Interviewer: What surface of the target does the binder cover?

Designer: The site is a stretch of helix together with neighbouring loops and strand residues, on a bacterial SRPBCC family protein. It mixes greasy side chains with charged ones. Every structure and outcome here is computed, so better or worse describes a predicted interface, with no experiment behind it.

Interviewer: The target sequence is: MDDGFAHITSVHSSCMPEKAFARLSDLSQLTDWNFNLKEIQMMGENLARGVLKLNGESILIRLSMDQEMRILHFHLGNSMDSLIPRIMIRVLSHSFQGESTTGCVITMIAWKVAGMDEERWRGLKAAHEYEILQIKAILESKEC

The starting binder, a 112-residue nanobody, is: EVQLVESGGGLVQAGGSLRLSCVASGIPFLSGYMAWYRQPPGNERDWVATIFFGATLYADSVKGRFTVSRDNAKNTLYLQMNSLEPEDTATYYCWDILRDIWGQGTLVTVSS

A model of the two together, with the target as the first chain:
């Protein structure tokens, strides 16, 4: 469902939820699955500067997380004063959905910012459909 | 093996036009996420234009003069460059961003 303010993608993975969360929370490895970063430089534990593939511009990335609920919030902006929440990822264990096997469901929400060009927003939604599959591939090609 | 090959570069006088092509081999389609970059002599590669999933973006220095487009039937990405200036002199590269594959480049020289 698309109400014009957010885009939601989801994928199942056989990766253990703890390992999936740990892997996705490692900001230093963000370029392994993120569709739009070609460089990343750590500036602190959960703060990095990246270079965007889309237009070559620099951007700051701050990650905040809730380890108990396995929620990741990525905040993006051009300066520390302008960071806003843009992406959320939740890793949900299969056991919460009545499954008896290991694994998880990974859900990604991307929020549209005010004033964003509709053409750019459409492209980002399509790119996130690709990105969620990259996340699945990375998790299932490693020790999970 | 997937390869990208740029063509259409050459020598052109200021105010002229060129159309660059980027053709993929080893895959049936270019990805939905493609870009043009250029490397001026003695400098780093600079972003020029991006096309992804129907959206287009341009560097300020080329906006209004350059147009990126694609022809899926020919598996080809294009860069139409109009009103060329000496500052546009560079080797132009296409990049399949999702596959992380660069072409070899095509040289554009704009004389005054």

Numbering is sequential along each chain, rather than by an antibody scheme. The starting design is the first parent sequence, and only a variant that beats the parent replaces it. What does Phe53Val + Leu57Trp do in the binder's CDR2?

Designer: It ranks worse than the parent. One hydrophobic side chain shrinks and another grows, but neither the starting design nor this variant has a reliable predicted pose, so there are no contacts to compare.

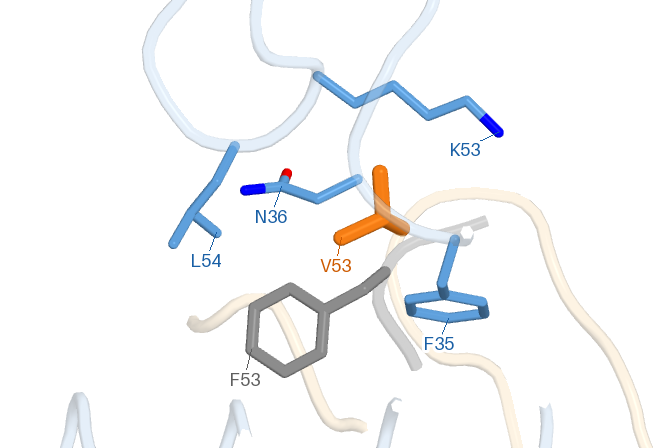
Phe53Val near target Phe35, Asn36, Lys53 and Leu54, with the old binder laid onto the new pose, the old side chain gray, the new one orange and target residues blue. Here and below, any dashes link polar atoms that lie close in one sampled model; only those that persist from model to model count as bonds in the text.

Interviewer: What about Ala55His in CDR2 + Ile97Tyr in CDR3?

Designer: Computed binding goes down. Both mutations introduce larger rings capable of hydrogen bonding, yet the binder's placement remains uncertain.

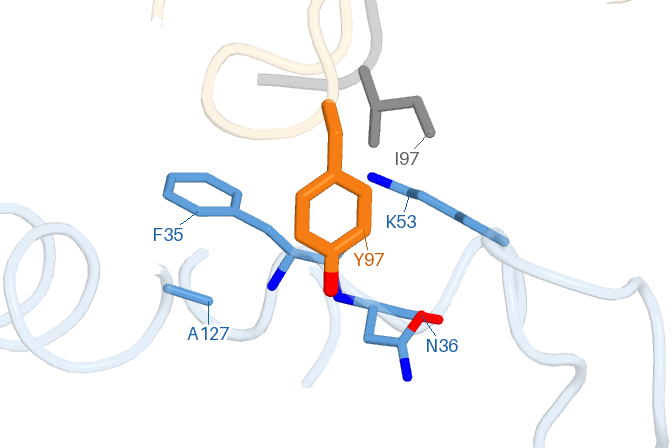
Ile97Tyr with target Phe35, Asn36, Lys53 and Ala127.

Interviewer: And Tyr33Leu in CDR1 + Phe53Ile?

Designer: That variant scores below the parent. Two aromatic rings give way to aliphatic side chains, keeping hydrophobic surface but losing their flat faces. No dependable pose emerges to show whether that matters.

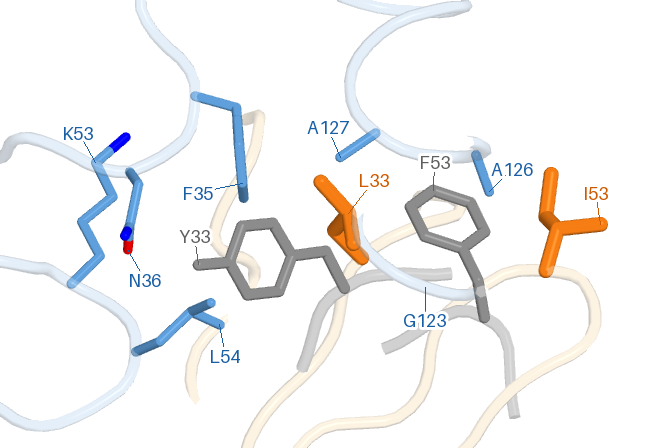
Tyr33Leu + Phe53Ile with target Phe35, Lys53, Leu54 and Ala127.

Interviewer: How does Phe52Tyr + Thr56Ser, both in CDR2, fare?

Designer: It is predicted to be deleterious. Adding a hydroxyl at 52 and removing a methyl at 56 makes the loop slightly more polar, and the binding position stays unresolved.

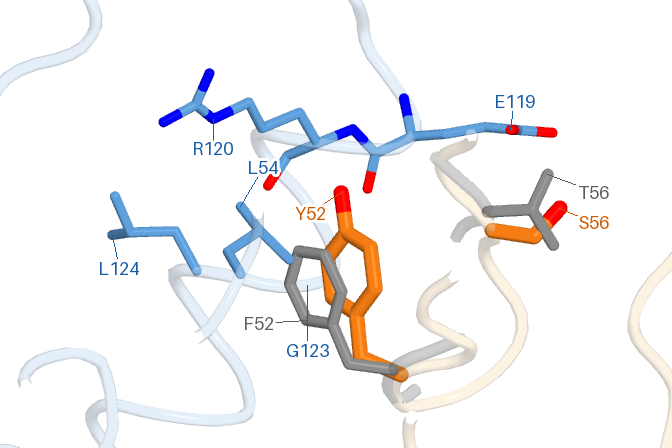
Phe52Tyr + Thr56Ser with target Leu54, Glu119, Arg120 and Leu124.

Interviewer: What happens with Trp95Ile + Leu98Asn in CDR3?

Designer: The pair ranks worse. The loop loses a large ring and trades a greasy side chain for an amide. Without a trustworthy pose, I cannot tie either change to a contact.

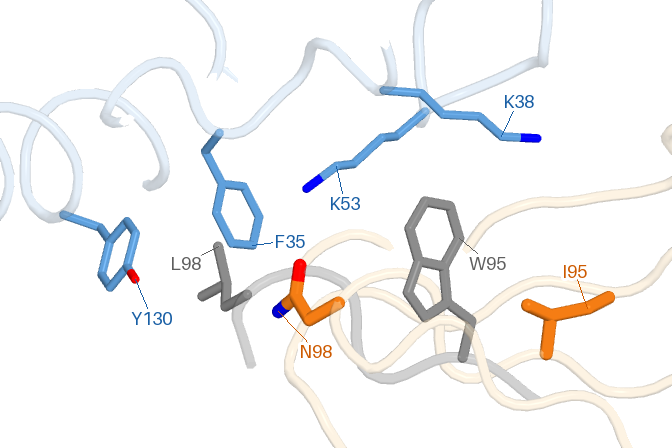
Trp95Ile + Leu98Asn with target Phe35, Lys38, Lys53 and Tyr130.

Interviewer: And Phe52Tyr + Ile97Tyr together?

Designer: Computed binding drops, and the placement is still unclear. Each tyrosine has now appeared in two unfavorable pairs, though neither has appeared alone.

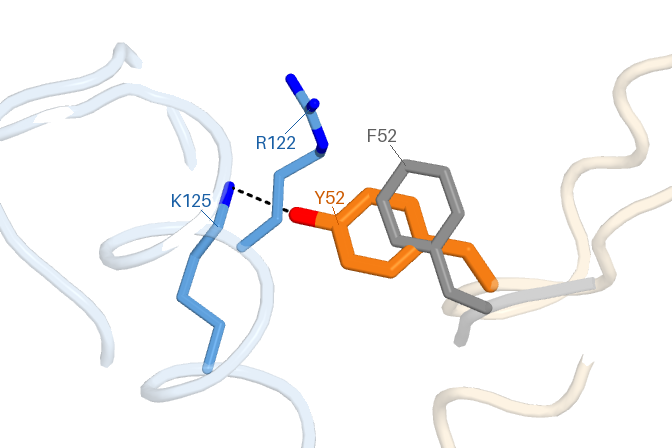
Phe52Tyr near target Arg122 and Lys125, with the old binder laid onto the new pose.

Interviewer: What does Phe52Pro + Leu57Val give?

Designer: A variant that scores below the parent. Both side chains get smaller, and proline also restricts the CDR2 backbone. Either could matter, but the prediction settles on no arrangement that would tell us.

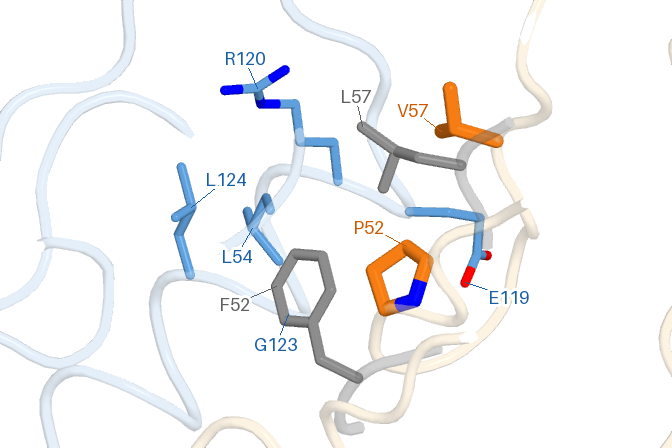
Phe52Pro + Leu57Val with target Leu54, Arg120, Gly123 and Leu124.

Interviewer: How about Leu98Ser on its own?

Designer: That mutation is predicted to be deleterious. As a single change, it suggests that binder position 98 prefers leucine to a small polar residue, consistent with the pair containing Leu98Asn. Neither version is placed reliably enough to show why.

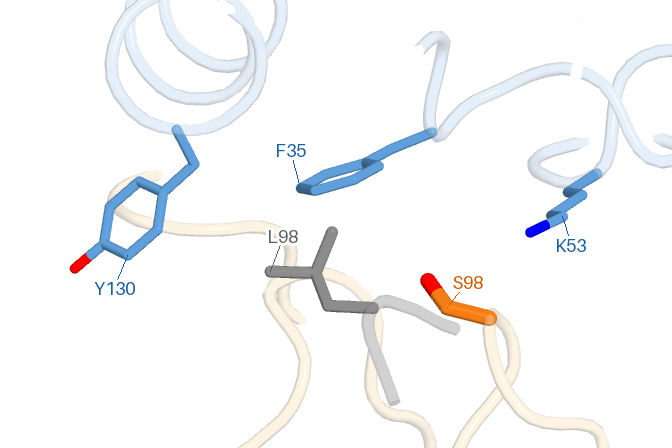
Leu98Ser with target Phe35, Lys53 and Tyr130.

Interviewer: Where does Phe53Leu + Leu57Phe land?

Designer: It ranks worse. The two CDR2 residues trade places, so the composition is identical. I infer that the location of each shape matters, although the pose is again uncertain.

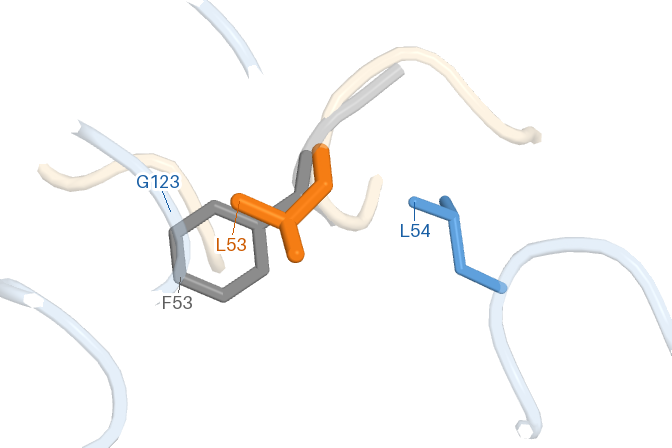
Phe53Leu near target Leu54 and Gly123, with the old binder laid onto the new pose.

Interviewer: And Phe53Leu + Gly54Phe?

Designer: Computed binding goes down. The ring moves one position along CDR2, replacing a glycine that may help the loop turn. There is no credible pose to test that idea against.

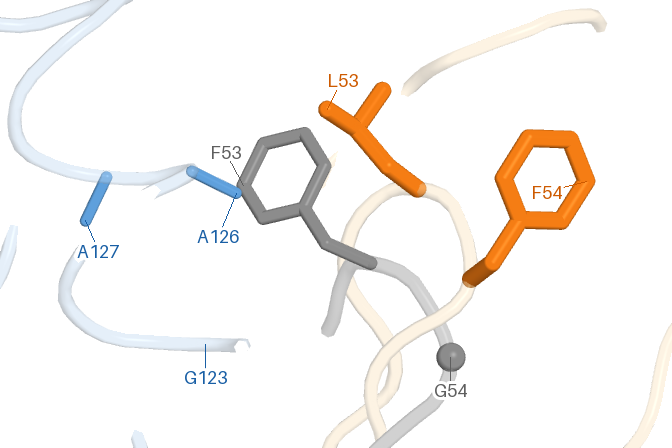
Phe53Leu + Gly54Phe with target Gly123, Ala126 and Ala127.

Interviewer: What is the effect of Tyr33Val + Phe52Gly?

Designer: It scores below the parent, which is still the starting design. Removing rings from both CDR1 and CDR2 leaves less surface to bury, a plausible cost, but the binder again finds no definite position.

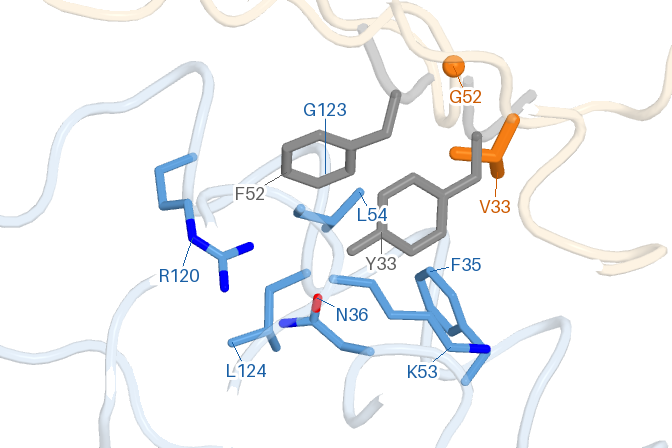
Tyr33Val + Phe52Gly with target Phe35, Leu54, Arg120 and Leu124.

Interviewer: What about Phe29Leu + Tyr33Phe, both in CDR1?

Designer: This variant ranks better and becomes the parent sequence. There is now a pose to read: binder Phe33 rests against target Phe35, Lys53 and Leu54, while binder Leu29 has no consistent contact with the target.

A plain ring suits a patch made of phenylalanine, leucine and the hydrocarbon part of a lysine, where a tyrosine hydroxyl might be buried without a partner. The earlier leucine and valine at 33 also lacked that hydroxyl, but they lacked the ring too and came with CDR2 changes. Phe33 looks the likelier contributor, though Leu29 could help by reshaping the loop.

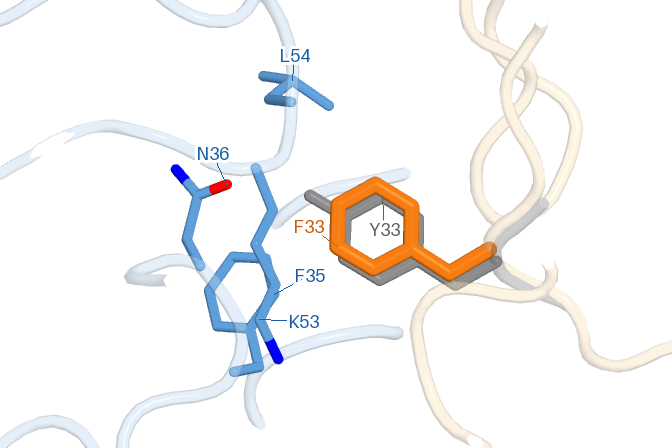
Tyr33Phe with target Phe35, Asn36, Lys53 and Leu54.

Interviewer: From that parent, what does Phe33Tyr + Gly54Thr do?

Designer: Computed binding goes down sharply. In the parent, binder Phe33 sits on target Phe35, Lys53 and Leu54, and binder Gly54 just grazes target Glu119. The variant loses that defined pose. The returning hydroxyl may disturb the hydrophobic patch, or threonine may strain or crowd the CDR2 loop; this pair cannot separate the two.

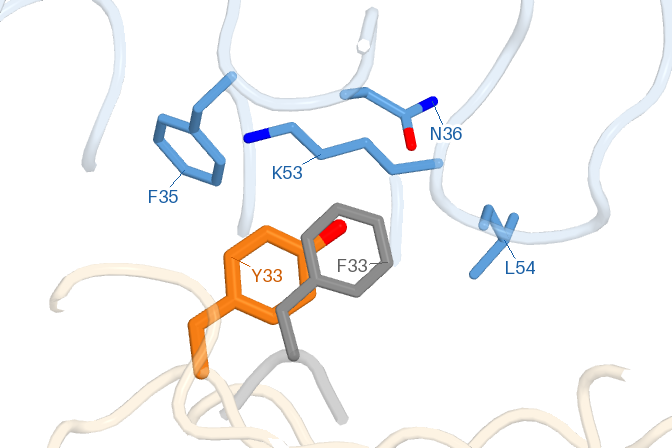
Phe33Tyr with target Phe35, Asn36, Lys53 and Leu54.

Interviewer: And Leu57Ile alone?

Designer: It scores far above the parent and is carried forward. Binder Ile57 lies against target Leu54 and Arg120, just as the leucine does. The differences appear nearby. Binder Thr56 gains hydrogen bonds to target Glu119 through both its backbone and its side chain, and binder Phe53 gives up target Gly123 while gaining Tyr130.

Isoleucine is the same size as leucine but branches closer to the backbone, so I infer that it seats CDR2 better along the helix. Valine branches the same way, but it is smaller and came paired with Phe52Pro in an earlier parent, so its poorer result says little about branching.

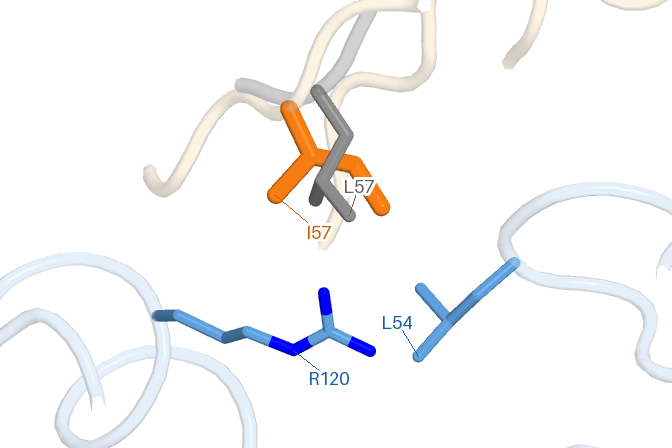
Leu57Ile with target Leu54 and Arg120.

Interviewer: What comes of Gly32Lys in CDR1 + Arg99Asn in CDR3?

Designer: The pair is predicted to be beneficial, and both mutations join the parent sequence. Neither position touches the target consistently, before or after, so the contacts do not explain the gain. A positive charge moves between loops with the net charge unchanged, and any effect on loop shape is a guess.

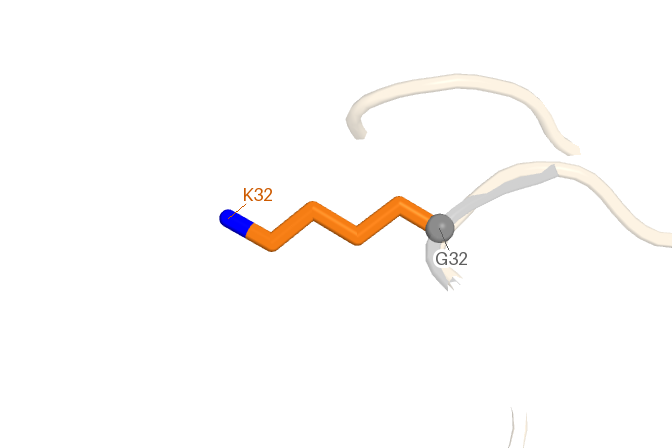
Gly32Lys, with no target residue close enough to be drawn.

Interviewer: How does Phe52Asp + Trp95Asp compare?

Designer: It ranks far worse, so the parent stays. Binder Phe52 normally nestles among target Leu54, Arg120, Gly123 and Leu124, while binder Trp95 only brushes target Lys38 and Lys53. With the two aspartates, the pose is no longer reliable.

Acids might seem suited to the nearby lysines and arginine, but position 52 faces a largely nonpolar surface, where a charge would pay heavily for shedding water. Losing Phe52 is the likelier cause, although Trp95 may also support the binder's own structure.

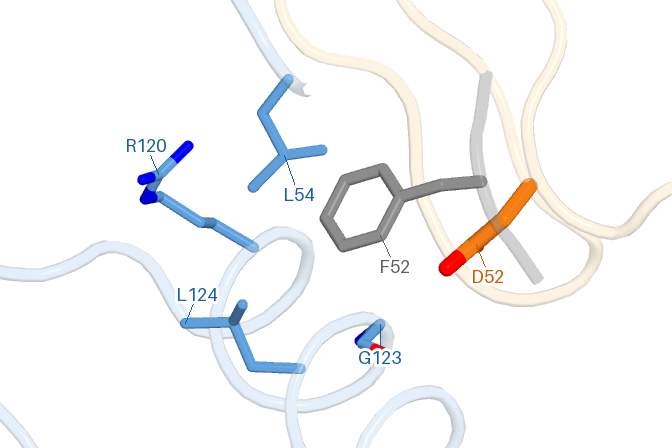
Phe52Asp with target Leu54, Arg120, Gly123 and Leu124, the variant laid onto the earlier design's pose.

Interviewer: Which design is best overall?

Designer: The one carrying Phe29Leu + Gly32Lys + Tyr33Phe + Leu57Ile + Arg99Asn. It ranks far better than the start and has a confident predicted interface.

Its sequence is: EVQLVESGGGLVQAGGSLRLSCVASGIPLLSKFMAWYRQPPGNERDWVATIFFGATIYADSVKGRFTVSRDNAKNTLYLQMNSLEPEDTATYYCWDILNDIWGQGTLVTVSS

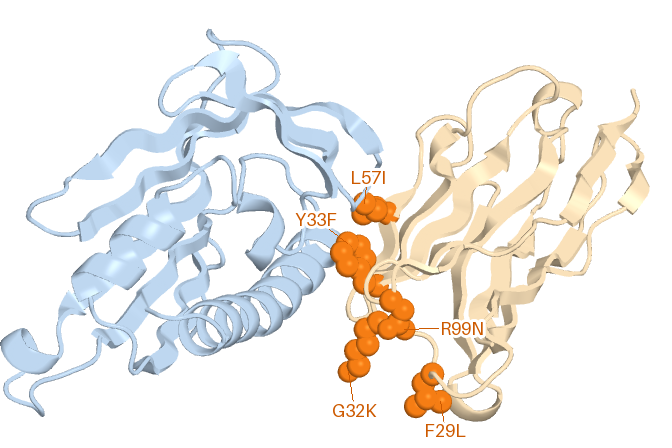
The final complex, with the target pale blue, the binder pale orange and side chains that differ from the start as orange spheres.

Interviewer: So what does this target want from a binder?

Designer: The predictions favor hydrophobic packing around target Leu54. Binder Phe33, Thr50, Phe52 and Ile57 all touch it, and framework Trp47 and CDR2 Thr50 hydrogen-bond to its backbone. That points to plain aromatic rings at 33 and 52, with isoleucine preferred to leucine at 57.

Along the helix, they favor an aromatic residue at 53, where the binder's phenylalanine covers target Ala126, Ala127 and Tyr130. Binder Gly54 makes a backbone hydrogen bond to target Arg122, and binder Ala55 and Thr56 meet target Glu119, suggesting small residues at 54 and 55 and a hydrogen-bond donor at 56. In CDR3, aliphatic side chains complete the interface, with binder Ile97 on target Lys53 and binder Leu98 on target Tyr130.

The predictions disfavor serine at 98. They also argue against shrinking the rings at 33, 52 and 53, adding hydroxyls at 33 or 52, placing a charge at 52, or enlarging Gly54, though those warnings all rest on paired mutations.